Tuning a minibinder against a DUF3846 protein

The target is a DUF3846 domain-containing protein from Eubacteriales, and the sequence used here may be a single domain of it.

Target sequence: MMKNENTIKVLKIEPGKMPYEKEMVNDLEGIQAEVEGMFECVYLDNNCIAVVNEEGKLNGMELNRRIGNDIIAGPFFICGDSDDGEFISLTDEQMEVFASEFKDAPVFSGDEPEAQPRMIVTSFNY

The binder is a helical minibinder of 70 residues.

Starting design: SLEAQFPLPEAKAVARRIVQIFEEAYANPGITEDQIRAQFKEALQTVTDEDDRQDLKKAFRPRYLEYAAQ

Predicted starting complex, target first:
């Protein structure tokens, strides 16, 4: 078992579940494991970032939460932002804010415009 | 190109700097990960527009993670 020397404290958000605090490995493999694929960043208030699967809807992952005008599919996490491009641990205050915001797992019909993959929409949606 | 994504001159300069930072890092194994992050942080100081700062961080982060995974 390899020792994890580069961990950060994040808020993990899985479809249908309450958010929970966890420590994660802060490298490419660790990040990709948490979101189950390639990731993209969605910037939030309070100097935080939602790190999400960049193809979650395209890959058919379960719809999870709304962020802004989008619906995120698949597991994601929230971490802190830094001026040098690092993902960093959430403070206790940041953890509390977002745990409250994402506390309730909404029910999605799947018909919402924001639930549709952008590439599939151009090919299949009429 | 990365710099084409940015309208303001200072953000374009940082976009060019991101590309340069990694070209130099791949060419010179003596450059440390700490130095790469410090160089980006220094460059980013010239950009005040928050959207541009966020977009530059989005451009930097994947390149950095791929480099660090070597």
């Amino acid at each position: 078992m390899m020792k994890n020397e580069n961990t950060i404290k994040v808020l993990k958000i899985e479809p249908g579940k309450m958010p929970y605090e966890k420590e994660m490995v802060n490298d490419l493999e660790g990040i990709q494991a948490e979101v189950e694929g390639m990731f993209e960043c969605v910037y939030l208030d309070n100097n935080c970032i939602a790190v999400v699967n960049e193809e979650g809807k395209l890959n058919g992952m379960e719809l999870n939460r709304r962020i802004g005008n989008d619906i995120i599919a698949g597991p994601f996490f929230i971490c802190g932002d830094s001026d040098d491009g690092e993902f960093i641990s959430l403070t206790d205050e940041q953890m509390e804010v977002f745990a409250s915001e994402f506390k309730d797992a909404p029910v999605f019909s799947g018909d919402e415009p924001e639930a549709q993959p952008r590439m599939i929409v151009t090919s299949f949606n009429y | 190109s990365l710099e084409a994504q940015f309208p303001l001159p200072e953000a374009k300069a940082v976009a060019r700097r991101i590309v340069q930072i990694f070209e130099e890092a791949y060419a010179n194994p003596g450059i440390t990960e700490d130095q790469i992050r410090a160089q980006f942080k220094e460059a980013l100081q010239t950009v005040t527009d928050e959207d541009d700062r966020q977009d530059l961080k989005k451009a930097f982060r994947p390149r950095y993670l791929e480099y660090a995974a070597q």

The site on the target combines an acidic loop running from D81 to F87, strand residues F39, C41 and Y43, and helix residues L28 and I31 next to N26 and D27. The binder meets it with its second helix (R37, F40, K41) and its third (R53 to A69). All structures and effects here come from computation, with nothing measured by experiment. Each trial is compared with the reference, the best design up to that point.

The first trial, R61Y, is predicted to be harmful. The binder's arginine hydrogen bonds to target N26 and the G85 backbone, forms a salt bridge with E86 and rests against F87. Tyrosine lies against G85, E86 and F87 without those polar links, and binder R53 loses its salt bridge to target D83. A broad, rigid ring may fit poorly beside this loop.

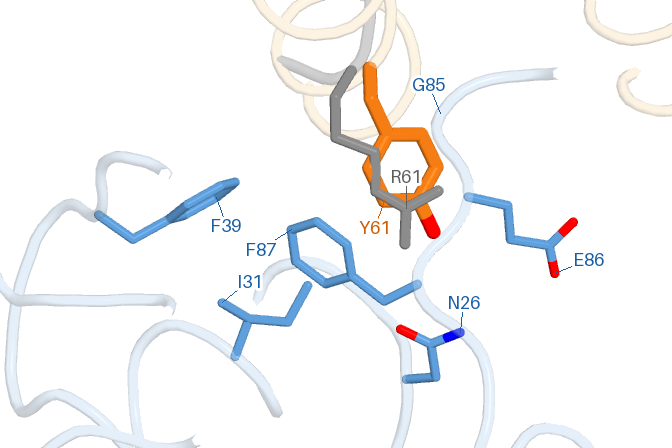
R61Y with the old side chain in gray, the new one in orange, and target residues including N26, G85, E86 and F87 in blue. In every panel, a dashed line is a polar contact in that particular model; the text counts only contacts that most of the models share.

Combining Q54K, K58R and R61Y is predicted to be very harmful. In the reference, binder Q54 and K58 both lean on target Y43, and K58 also touches C41. The variant has no reliable placement on the target, so there are no new contacts to read.

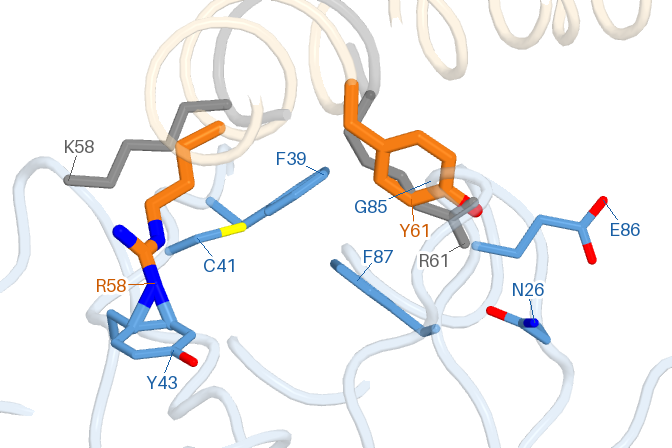
R61Y and K58R near target C41, Y43, E86 and F87.

Q54K alone is also predicted to be very harmful, and again the binder fails to dock convincingly. This substitution is thus enough to account for the previous result. The compact, neutral amide of glutamine may suit the spot beside target Y43 in a way that lysine does not.

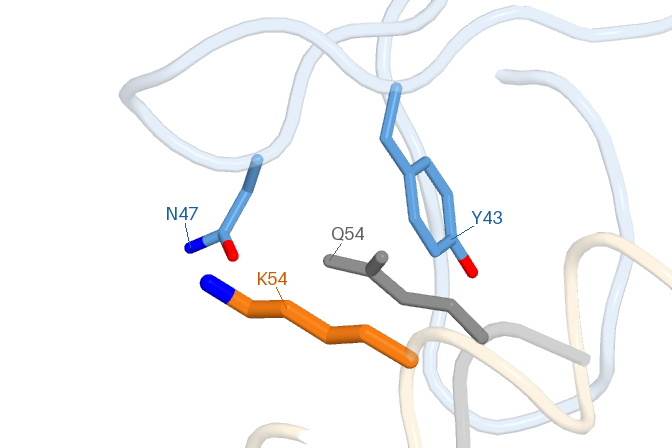
Q54K with target Y43 and N47.

Next come R61L, L65M and A69L, together predicted to be strongly harmful. Binder L65 ordinarily nestles among target D27, L28, I31 and F39, with A69 against L28. All the new side chains are hydrophobic, much like that patch, yet no trustworthy complex emerges and the blame cannot be divided.

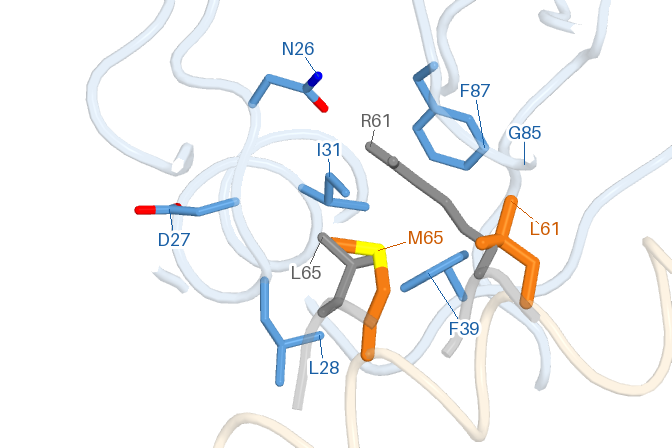
R61L and L65M beside target L28, I31, F39 and F87.

The fifth trial, A68K, is predicted to be helpful. The binder's alanine has no lasting contact with the target, whereas lysine reaches E86 and forms a salt bridge. The gain plausibly comes from adding a complementary charge at the edge of the acidic loop. Binder R61 also shifts, now hydrogen bonding to target Y43 and pairing with D81 while keeping G85 and F87. This design becomes the reference.

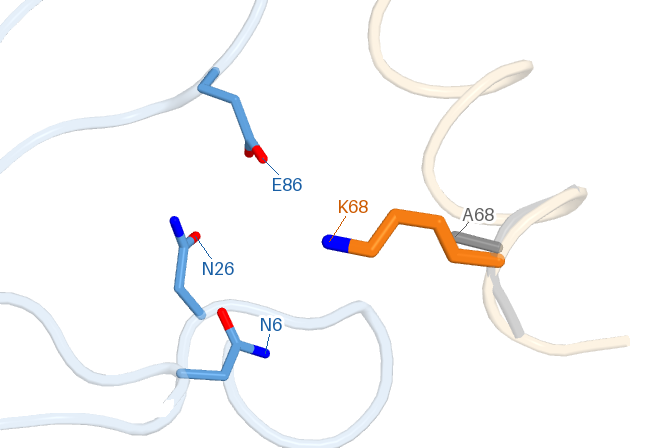
A68K with target N6, N26 and E86.

For K41R, Q54R and R61F together, the predicted effect is very harmful. Binder K41 had rested on target D83 and D84, and Q54 on Y43. Arginine keeps the charge at 41, but phenylalanine gives up the polar bonds at 61. With the binder's position left uncertain, the contacts cannot say which substitution matters.

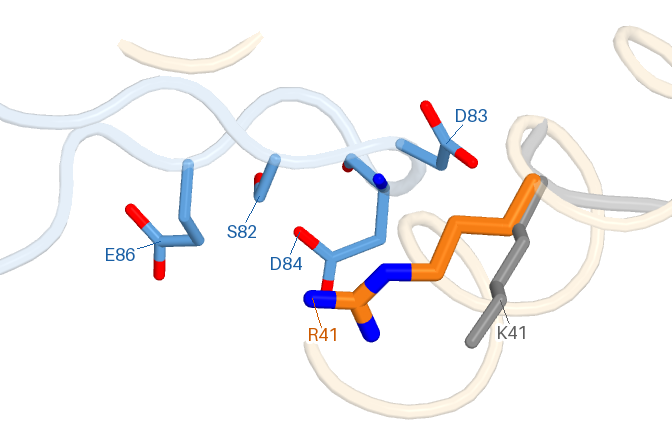
K41R laid onto the earlier design's pose, near target S82, D83, D84 and E86.

R61Y, tried on the new reference, is predicted to be very harmful. Tyrosine again settles against target G85, E86 and F87, giving up the arginine's bonds to Y43, D81 and the G85 backbone. Binder R37, F40 and R53 lose contacts with the acidic loop too, which suggests that the ring disturbs the fit beyond its own position.

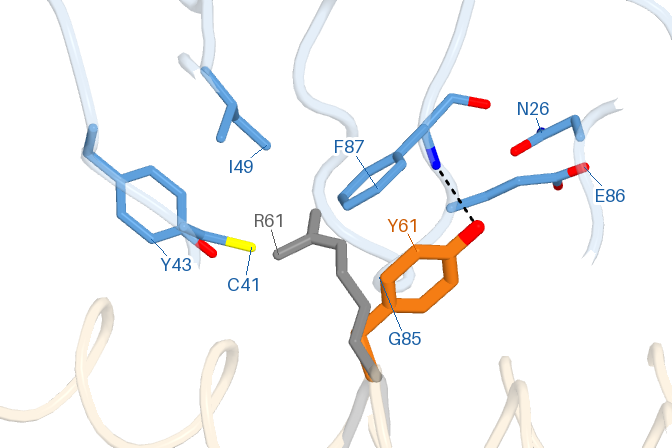
R61Y among target Y43, G85, E86 and F87.

The eighth trial, R53A with R61N and L65M, is predicted to be highly harmful. Alanine removes the salt bridge from binder position 53 to target D83, and binder K57 loses D83 as well. Asparagine retains the G85 backbone bond and the F87 contact, but not Y43 or D81. Methionine trades target F39 for N26 and F87. A looser hold on the acidic loop may contribute, though no substitution is isolated here.

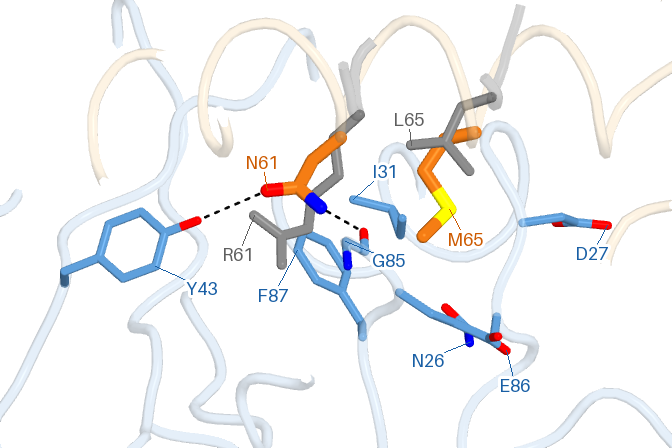
L65M and R61N with target N26, I31, G85 and F87.

K58R, R61I and E66M are jointly predicted to be helpful. Binder R58 stays on target Y43 and adds a hydrogen bond to the C41 backbone. I61 exchanges arginine's polar bonds for packing against target F39, G85 and F87, a plausible home for a compact, branched hydrophobic side chain. M66, like the glutamate before it, only grazes target L28. Binder K57 also gains contact with target Y43, and A69 with L28. The credit belongs to the set, and all three substitutions join A68K in the reference.

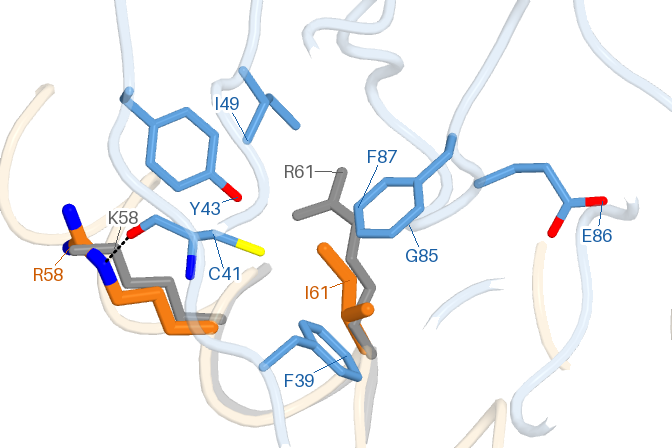
R61I and K58R against target F39, C41, Y43 and F87.

The tenth trial makes L44Y, I61K and L65G, and is predicted to be very harmful. No dependable binding arrangement is found. Binder L44 had only brushed target D83, but I61 and L65 covered the hydrophobic surface around F39. Lysine puts a charge there, while glycine removes a side chain and tends to weaken helices, so either could be costly.

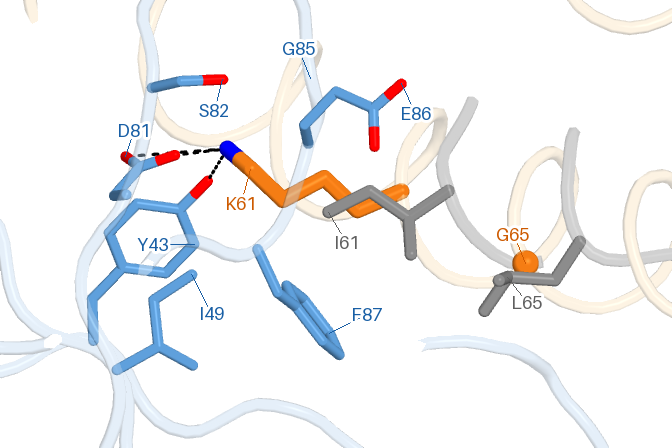
I61K and L65G with target Y43, D81, G85 and F87.

Changing F40M, R53A and F60L at once is predicted to be strongly harmful. Both binder phenylalanines lie against target G85, with F40 also on D84, while R53 pairs with D83. Glycine leaves the backbone exposed, and flat rings may cover it especially well. That remains a guess, since the variant cannot be placed with confidence.

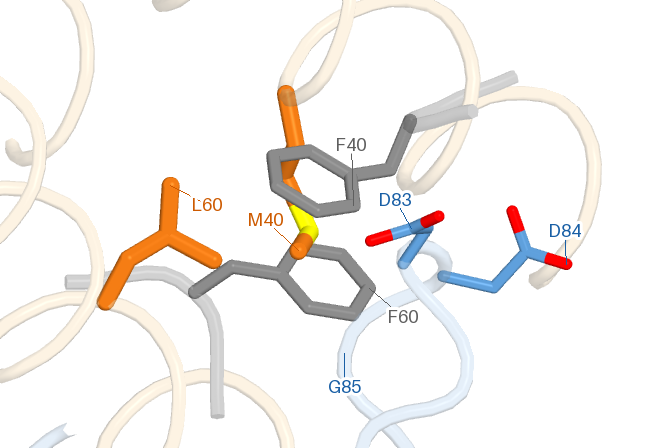
F40M and F60L next to target D83, D84 and G85.

On its own, Q54M is predicted to be very harmful. Methionine touches target Y43 just as glutamine does, while binder R53 and K57 lose their salt bridges to target D83. Keeping the Y43 contact is evidently not enough, and the particular shape and polarity of glutamine may matter.

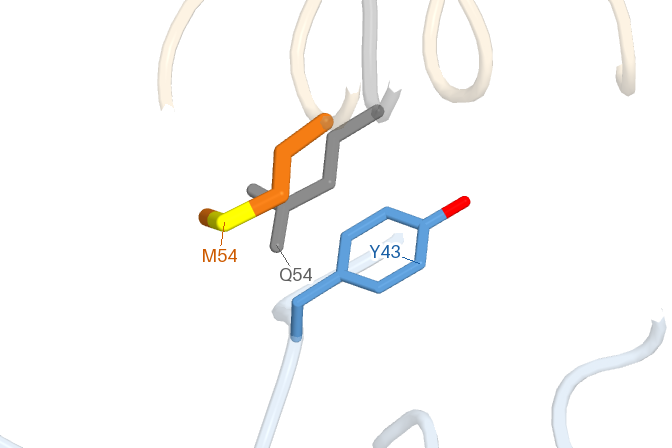
Q54M beside target Y43.

F40H, K68H and A69L, taken together, are predicted to be very harmful, and the model finds no convincing complex. Histidine is smaller and more polar than the phenylalanine on target D84 and G85. Being mostly uncharged, it is also a poor substitute for the lysine paired with target E86. Leucine adds bulk by target L28. Any of these could contribute.

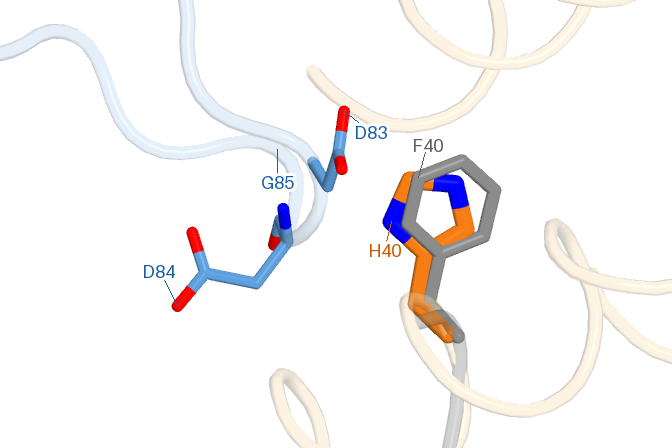
F40H laid onto the earlier design's pose, by target D83, D84 and G85.

The single substitution L65M is predicted to be highly harmful. Methionine keeps target L28, I31 and F39, drops D27 and picks up F87. Elsewhere, binder R37 gains a salt bridge to target E86, while F40 leaves G85 and R53 leaves D83. This reshuffling does not clearly explain so large a loss, though branched leucine may seat the helix better than a longer, more flexible chain.

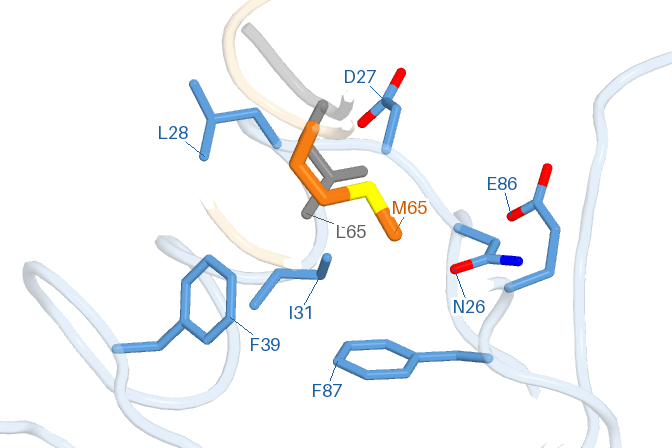
L65M among target D27, L28, I31, F39 and F87.

With R37E, R58W and A69R, the predicted result is very harmful and the binder has no well-defined position. Glutamate at 37 replaces a salt bridge to target D84 with likely repulsion. Tryptophan replaces the arginine bonded to the target's C41 backbone, and arginine at 69 brings a large charged group toward target L28. Their separate effects are unknown.

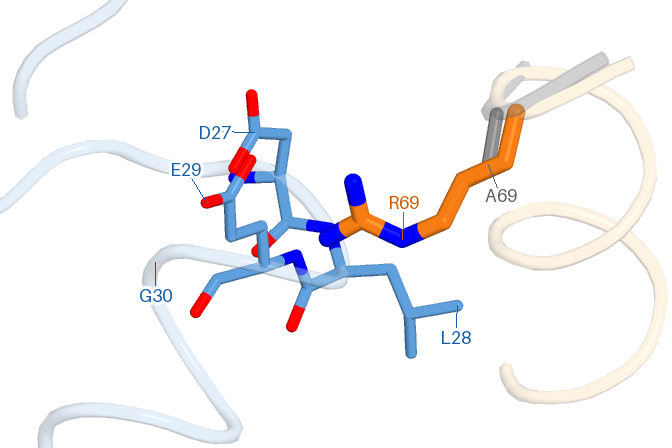
A69R laid onto the earlier design's pose, near target D27, L28, E29 and G30.

Q54Y is predicted to be strongly harmful. Tyrosine remains against target Y43, but as with methionine, binder R53 and K57 lose their pairing with target D83. Charged, aliphatic and aromatic replacements have each fared badly alone, which points to a specific preference for glutamine.

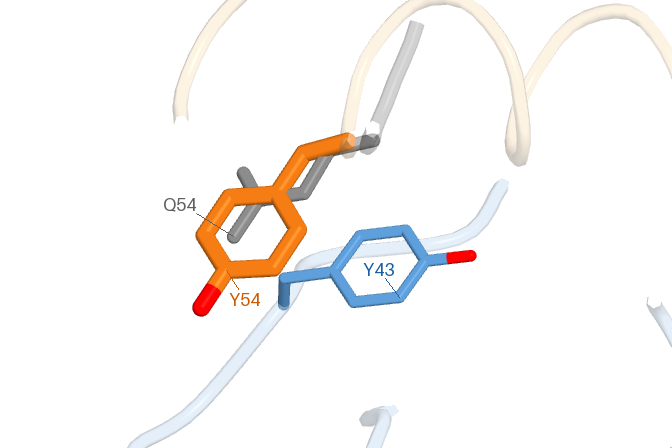
Q54Y beside target Y43.

F60Y is predicted to be harmless, leaving the design about level with the reference, which stays unchanged. Tyrosine keeps a flat ring on target G85. Binder R37 and Y64 gain polar links to target E86, and M66 settles on L28, while F40 loses G85 and R53 and K57 lose D83. Gains may offset losses. Since the D83 salt bridges vanish here at no clear cost, their loss may not fully explain the results at position 54.

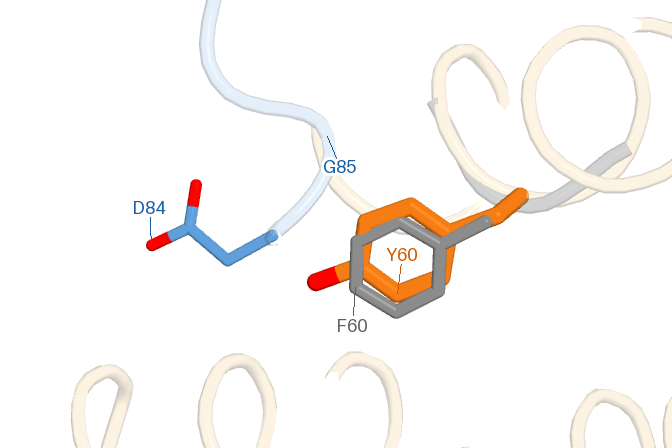
F60Y with target D84 and G85.

The best design overall comes from the ninth trial and carries K58R, R61I, E66M and A68K. It is predicted to be a large improvement on the start, with a confidently modelled interface.

Final design: SLEAQFPLPEAKAVARRIVQIFEEAYANPGITEDQIRAQFKEALQTVTDEDDRQDLKRAFIPRYLMYKAQ

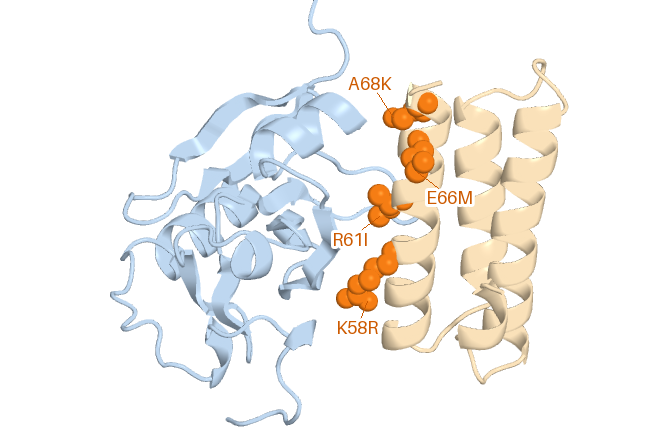
The final complex, with the target pale blue, the binder pale orange and the side chains that differ from the start as orange spheres.

Against this target, the predictions favor positive side chains around the acidic loop: binder R37 at D84, K41 by D83 and D84, R53 at D83, K57 at D81 and D83, and K68 at E86. Of these, K68 is the one shown to help by a single substitution. Aromatic rings at binder 40 and 60 cover the loop around G85, and position 60 accepts either phenylalanine or tyrosine.

Over the target's strands and helix, the predictions favor glutamine at binder 54 against Y43, and leucine at 65 among L28, I31 and F39, with a small alanine at 69 beside L28. Arginine at 58, bonded to the C41 backbone, and isoleucine at 61, between F39 and F87, are favored as part of a set that includes M66. The clearest things to avoid are lysine, methionine or tyrosine at 54, tyrosine at 61 and methionine at 65, each predicted to be harmful by itself.